Scientist: The target is ureidoglycolate lyase from Pseudomonadota. Its site centres on a strand near the C-terminus and the flanking loops, where a 74-residue minibinder is modelled to sit.

The target sequence is: MTTLRIAPLTRAAFAPFGDVIEMADAHHYPINQGFTERFHDLARIDTGTEGGETIVSLFRSQPRAFPFEITFVERHPLGSQAFYPLQNRDWLVVVAEAQARPTAGTLRAFRASGRQGVNYARNVWHFPLLALEADSDFLIIDRKGPGSNLEEVTLLEPAILKI

The starting binder is: NLTIEIETFRGRDVFDGDPVIVEVVYIFDEDDVLIEVVIYVLDLDGNQIRKFVFPPRNGDPGPHYDEIMAALRR

How do they meet?

Colleague: The binder's fourth strand pairs with the target's strand through backbone hydrogen bonds from binder Lys51 and Val53, while nearby loops and a helix add side-chain contacts. All structures and outcomes here are computed, and none has been measured experimentally.

Scientist: The first design changes binder Gln48 to Glu. This loop glutamine rests against target Ser148 and hydrogen-bonds to it. What happens?

Colleague: The mutation is predicted to improve binding, so this design becomes the incumbent, the best so far and the base for further mutations. Glu48 makes the same contacts. A charged carboxylate may accept the serine's hydrogen bond more strongly than an amide does.

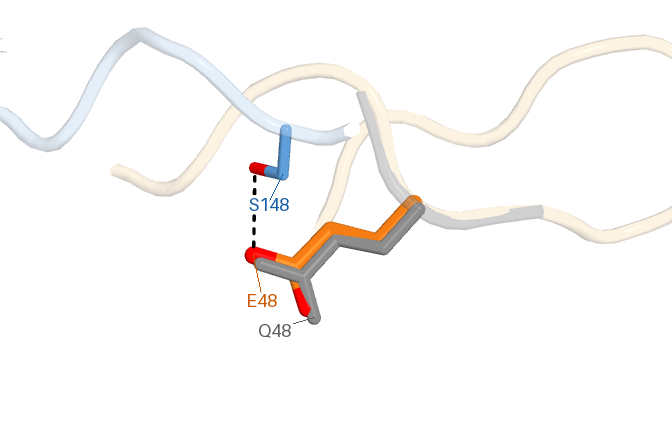
Binder Gln48 to Glu beside target Ser148, with the old side chain gray, the new one orange and target residues blue. Throughout, dashed lines are the polar contacts of just the one model drawn; the text counts only contacts that most of the models share.

Scientist: On the fourth strand, binder Arg50 lies against target Leu150. What about Arg50 to Lys?

Colleague: That is computed to be favorable, and it is carried forward. Lys50 keeps both the positive charge and the leucine contact, so the contacts do not explain the gain.

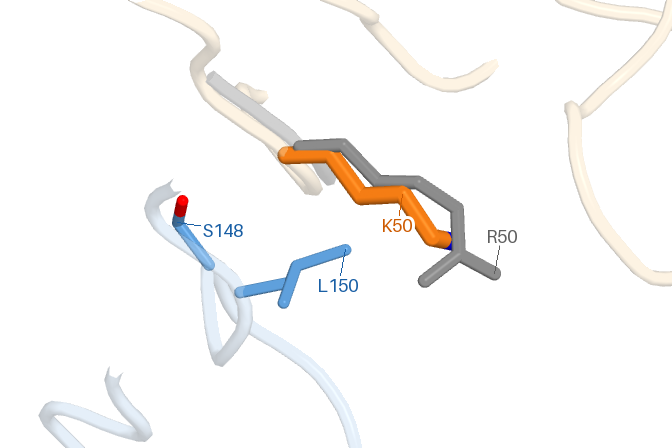
Binder Arg50 to Lys, with target Ser148 and Leu150.

Scientist: Suppose we combine Phe15 to Leu with Phe52 to Asn. Binder Phe15 reaches target Leu150 from a loop, and Phe52, on the fourth strand, leans on target Glu152.

Colleague: The pair is predicted to impair binding severely, and the incumbent stays. The binder cannot be placed reliably, so there are no new contacts to describe. Losing the aromatic rings may strip packing from the interface or the fold, but neither mutation can be blamed alone.

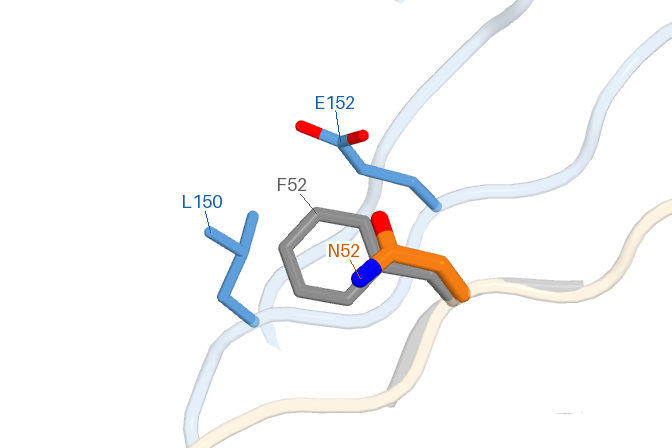
Binder Phe52 to Asn, with target Leu150 and Glu152.

Scientist: Binder Glu48 touches target Ser148 and hydrogen-bonds to it. How does Glu48 to Leu fare?

Colleague: It is computed to be strongly unfavorable, so glutamate remains. Leu48 still touches the serine, but its hydrocarbon side chain cannot form the hydrogen bond. That loss probably outweighs a new contact between binder Phe54 and target Thr154.

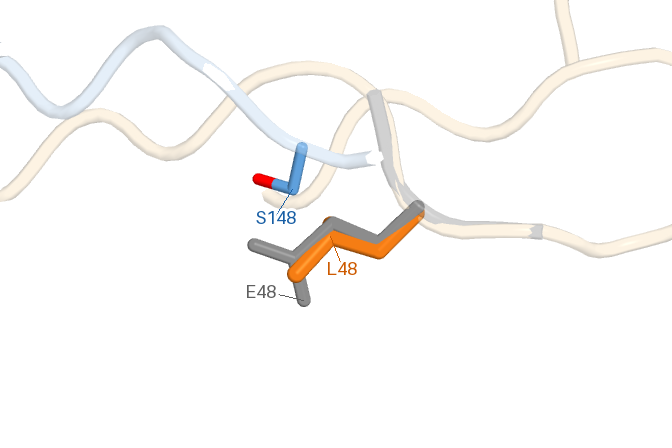
Binder Glu48 to Leu, with target Ser148.

Scientist: Take Val53 to Tyr together with His64 to Met. Binder Val53 pairs with the backbone of target Glu152 and Thr154 and sits against target Val153. His64, on the binder's helix, touches target Phe72 and hydrogen-bonds to Glu152.

Colleague: Together they are predicted to impair binding, and neither is kept. Tyr53 preserves the valine's contacts. Met64 meets target Phe72 and Thr154 but has no hydrogen bond to Glu152. The missing bond is a plausible cause, though the tyrosine's bulk could also contribute.

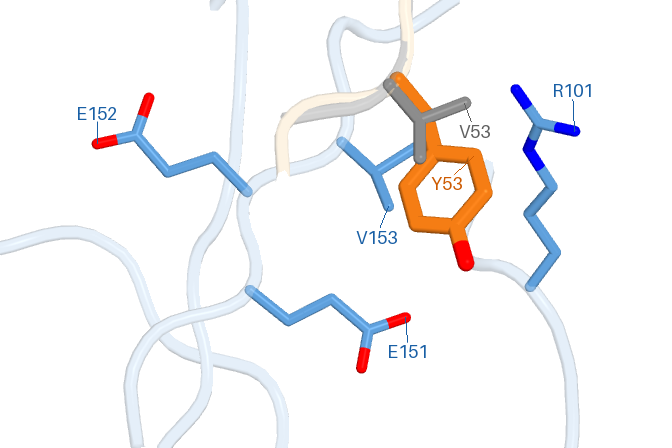
Binder Val53 to Tyr, with target Arg101, Glu151, Glu152 and Val153.

Scientist: What does Lys51 to Leu do? The binder's lysine lies along target Glu151, and its backbone bonds to that of target Leu150 and Glu152.

Colleague: This one is computed to be unfavorable and is set aside. Leu51 retains the backbone bonds and the packing, so no lost contact accounts for it. A positive side chain may simply suit the acidic neighbour better than a hydrophobic one.

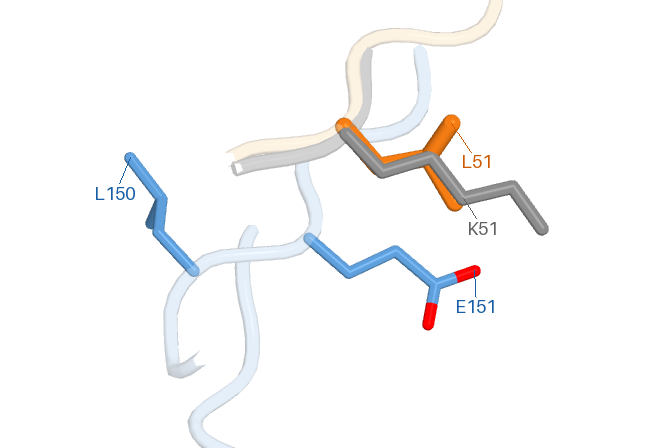
Binder Lys51 to Leu, with target Leu150 and Glu151.

Scientist: And Val53 to His, at the binder position that pairs with the target strand and touches target Val153?

Colleague: Predicted binding is essentially unchanged, and the incumbent keeps valine. His53 holds the existing contacts and also touches and hydrogen-bonds to target Glu151. The new bond may only repay the cost of taking those polar groups away from water.

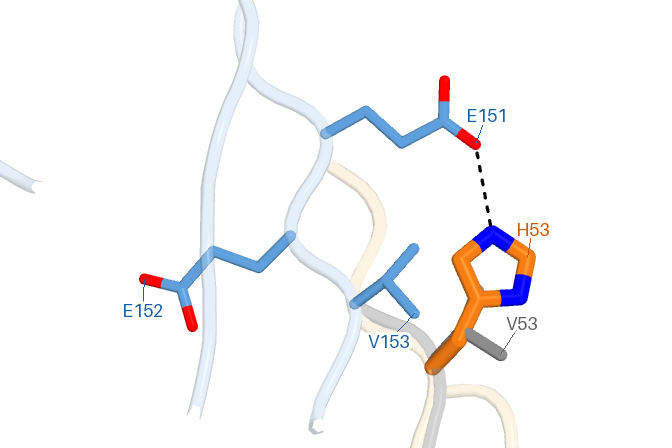
Binder Val53 to His, with target Glu151, Glu152 and Val153.

Scientist: Binder His64 rests on target Phe72 and hydrogen-bonds to target Glu152. What comes of His64 to Arg?

Colleague: Binding is predicted to improve, making this the new incumbent. Arg64 stays against Phe72 and forms a salt bridge with Glu152. Histidine is mostly uncharged near neutral pH, so arginine's dependable positive charge is probably a better match for the carboxylate.

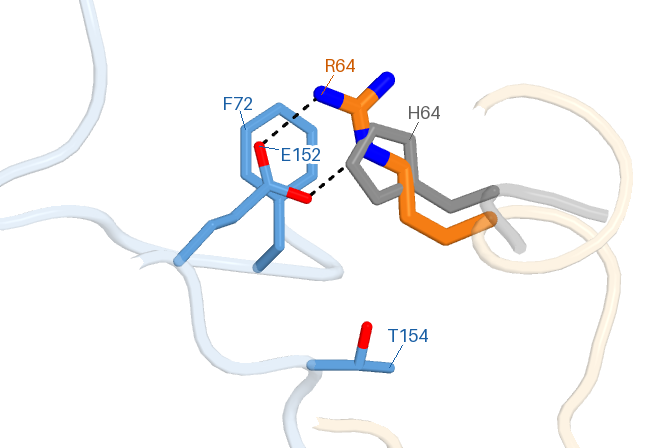
Binder His64 to Arg, with target Phe72, Glu152 and Thr154.

Scientist: With that in place, what about Lys50 to Arg? The binder's lysine currently contacts target Leu150.

Colleague: The reversal is computed to be unfavorable, so lysine stays. Arg50 touches the same leucine, leaving the reason unclear. Both directions of the swap agree, however, and lysine's slimmer tip may be easier to accommodate here.

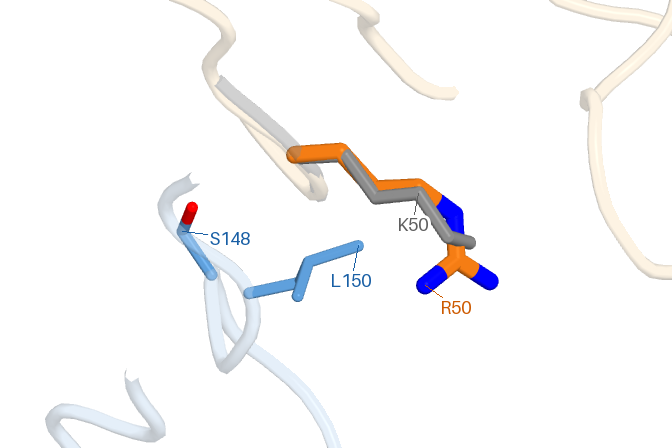
Binder Lys50 to Arg, with target Ser148 and Leu150.

Scientist: Consider Phe15 to Tyr with Pro55 to Gln, both in binder loops. The phenylalanine touches target Leu150, and the proline lies against target Thr154 and Leu156.

Colleague: The combination is computed to be favorable, and both mutations join the incumbent. Tyr15 only grazes target Leu150 and Glu152. Gln55 keeps the Leu156 contact and hydrogen-bonds to target Arg101. It also bonds with Thr154, involving both its own backbone and the threonine's. Binder Phe54 and Arg64 now reach Thr154 as well. The polar network could explain the gain, but the two mutations are not separated.

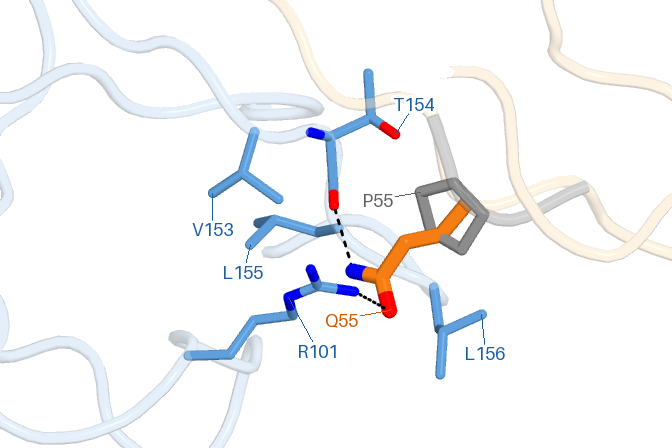
Binder Pro55 to Gln, with target Arg101, Thr154, Leu156 and their neighbours.

Scientist: How about Lys50 to Pro, where the binder's strand meets target Leu150?

Colleague: Proline is predicted to impair binding greatly and is dropped. Pro50 still touches the leucine, but binder Glu48 loses its hydrogen bond to target Ser148. Proline restricts the backbone and lacks an amide hydrogen, so it may distort the strand and shift the preceding loop.

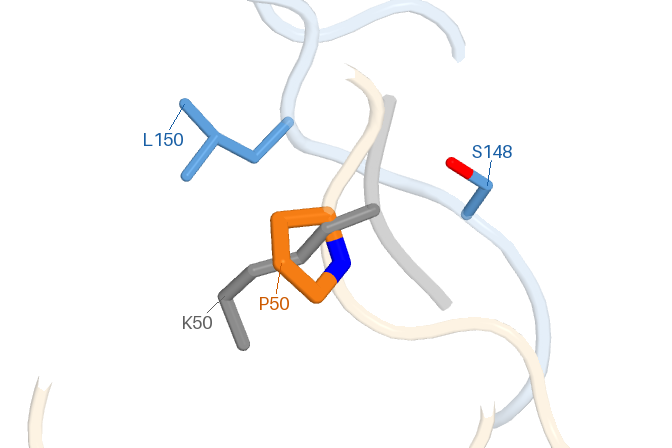
Binder Lys50 to Pro, with target Ser148 and Leu150.

Scientist: In the incumbent, Glu36 on the binder's third strand forms a salt bridge with target Arg101. What follows from Glu36 to Tyr?

Colleague: The change is computed to be unfavorable, and glutamate is retained. Tyr36 finds no consistent contact with the target, and binder Arg57 loses its hydrogen bond to the backbone of target Leu156. The charge pair likely helps steady this end of the interface.

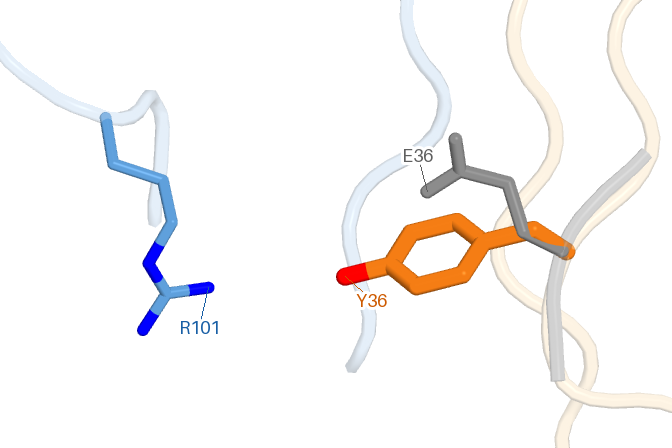
Binder Glu36 to Tyr, with target Arg101.

Scientist: Binder Phe52 leans on target Glu152. What is the result of Phe52 to His?

Colleague: It is predicted to impair binding sharply, so the incumbent stands. His52 keeps the contact and even adds a hydrogen bond to Glu152. Presumably the larger, nonpolar ring provides packing or strand support that this bond cannot replace. That also fits the earlier design containing Asn52.

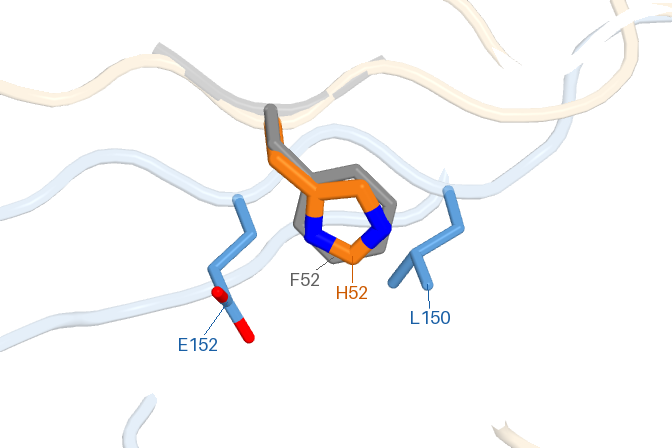
Binder Phe52 to His, with target Leu150 and Glu152.

Scientist: Binder Arg64 now touches target Phe72 and Thr154 and forms a salt bridge with Glu152. What if we change Arg64 to His?

Colleague: That is computed to be highly unfavorable, and arginine stays. His64 keeps the Phe72 contact, loses Thr154 and offers Glu152 a hydrogen bond in place of the salt bridge. Both charge and reach appear to matter.

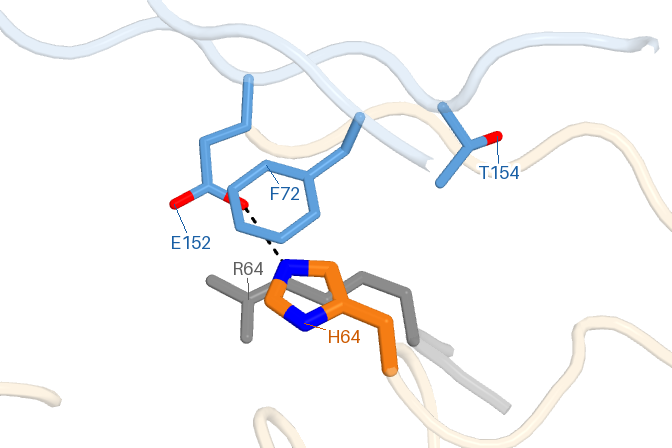
Binder Arg64 to His, with target Phe72, Glu152 and Thr154.

Scientist: Phe54, on the binder's fourth strand, sits against target Thr154. How does Phe54 to Thr compare?

Colleague: Threonine is predicted to impair binding and is not adopted. It still touches Thr154, and binder Phe52 gains a contact with target Leu150. The smaller side chain may bury less surface, although the contacts alone do not show why it loses.

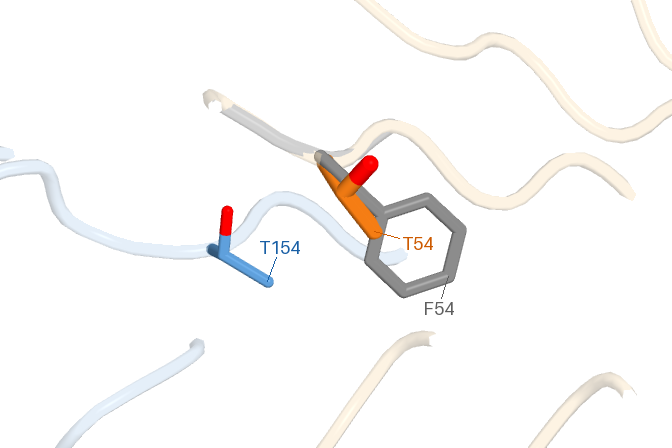
Binder Phe54 to Thr, with target Thr154.

Scientist: What about Arg64 to Lys, given the binder arginine's salt bridge to target Glu152 and its contacts with Phe72 and Thr154?

Colleague: The swap is computed to be unfavorable, leaving the incumbent in place. Lys64 keeps all those interactions, so charge seems to be only part of the story. Arginine's broad, flat guanidinium group may pack and hydrogen-bond with better geometry.

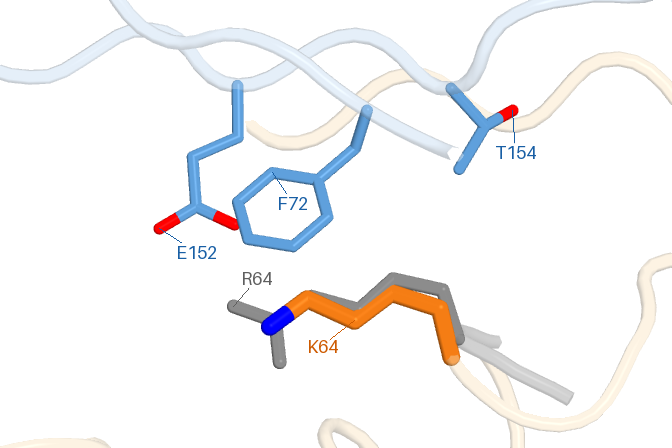
Binder Arg64 to Lys, with target Phe72, Glu152 and Thr154.

Scientist: And Arg64 to Pro, starting from those same contacts between the binder's helix and target Phe72, Glu152 and Thr154?

Colleague: Binding is predicted to be heavily impaired, and the design is discarded. No dependable bound arrangement emerges. Proline cannot supply the charge or the reach, and it may also disturb the helix.

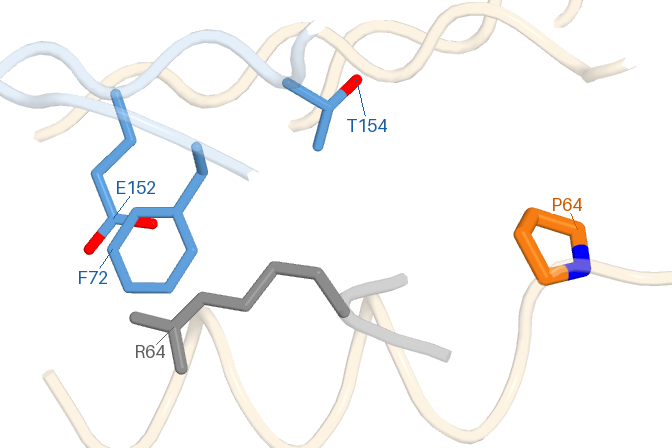
Binder Arg64 to Pro, laid onto the earlier design's pose, with target Phe72, Glu152 and Thr154.

Scientist: Another design pairs Lys50 to Thr with Arg64 to Val. The binder's lysine touches target Leu150, while its arginine engages target Phe72, Glu152 and Thr154.

Colleague: This pair is computed to be very unfavorable, and neither mutation is carried forward. The binder's placement is too uncertain to assign contacts. A short, uncharged valine would be expected to hurt, given the other results at position 64, but the threonine's share is unknown.

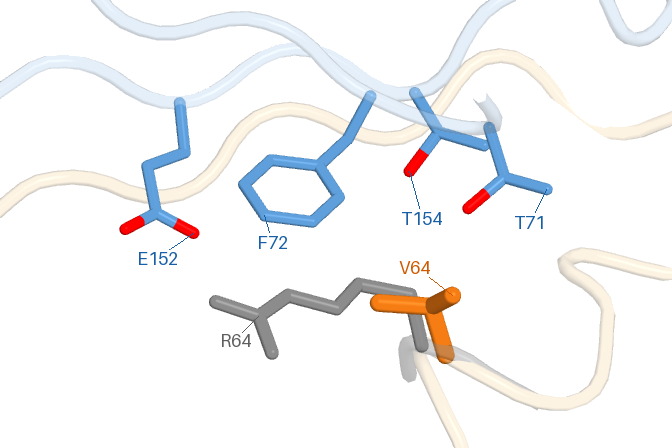
Binder Arg64 to Val, with target Thr71, Phe72, Glu152 and Thr154.

Scientist: What happens with Val53 to Ala? The binder's valine meets target Val153 and bonds through its backbone to target Glu152 and Thr154.

Colleague: Alanine is predicted to impair binding, so valine remains. Ala53 keeps the backbone bonds and still touches Val153. It probably covers that residue less fully than valine or histidine does, and it is less inclined to form a strand.

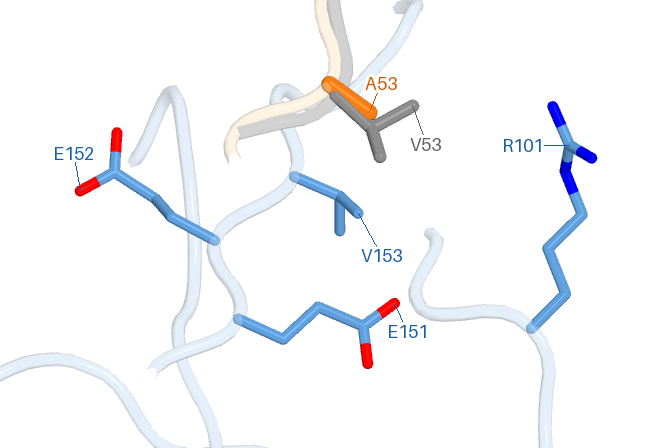
Binder Val53 to Ala, with target Arg101, Glu151, Glu152 and Val153.

Scientist: Which design is best overall?

Colleague: The one carrying Phe15 to Tyr, Gln48 to Glu, Arg50 to Lys, Pro55 to Gln and His64 to Arg. Together these are predicted to improve binding greatly over the start, and the interface is modelled with confidence.

Its sequence is: NLTIEIETFRGRDVYDGDPVIVEVVYIFDEDDVLIEVVIYVLDLDGNEIKKFVFQPRNGDPGPRYDEIMAALRR

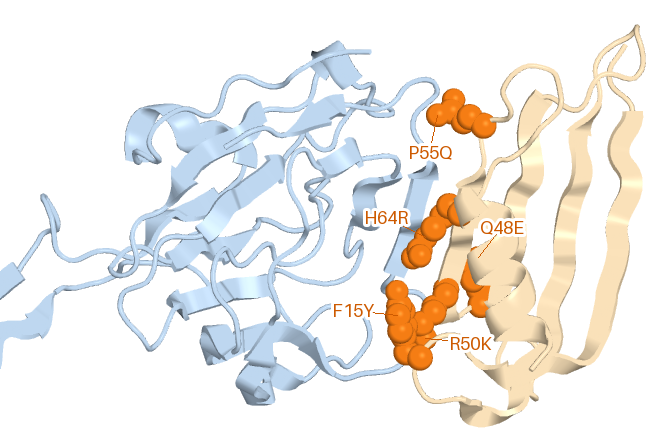
The whole final complex, with the target pale blue, the binder pale orange and side chains that differ from the start as orange spheres.

Scientist: So what does this target want from a binder?

Colleague: The predictions favor a strand that pairs, through binder positions 51 and 53, with the backbone of target Leu150, Glu152 and Thr154. Along that binder strand they prefer lysine at 50 and 51 and phenylalanine at 52 and 54. Position 53 does about equally well with valine or histidine, and less well with alanine.

Around the strand, they favor matched polar partners: binder Glu48 for target Ser148, binder Glu36 for target Arg101, and especially binder Arg64, which pairs with target Glu152 while lying against Phe72 and Thr154. Binder Gln55 adds hydrogen bonds to target Arg101 and Thr154, though its predicted benefit is seen only alongside binder Tyr15.

On the binder, the predictions argue against proline at 50 or 64, leucine at 48 or 51, smaller polar replacements for the strand's phenylalanines, and giving up the salt bridge at 36 or 64. They also caution against treating lysine and arginine as interchangeable, or assuming that an added hydrogen bond makes up for replacing a nonpolar ring.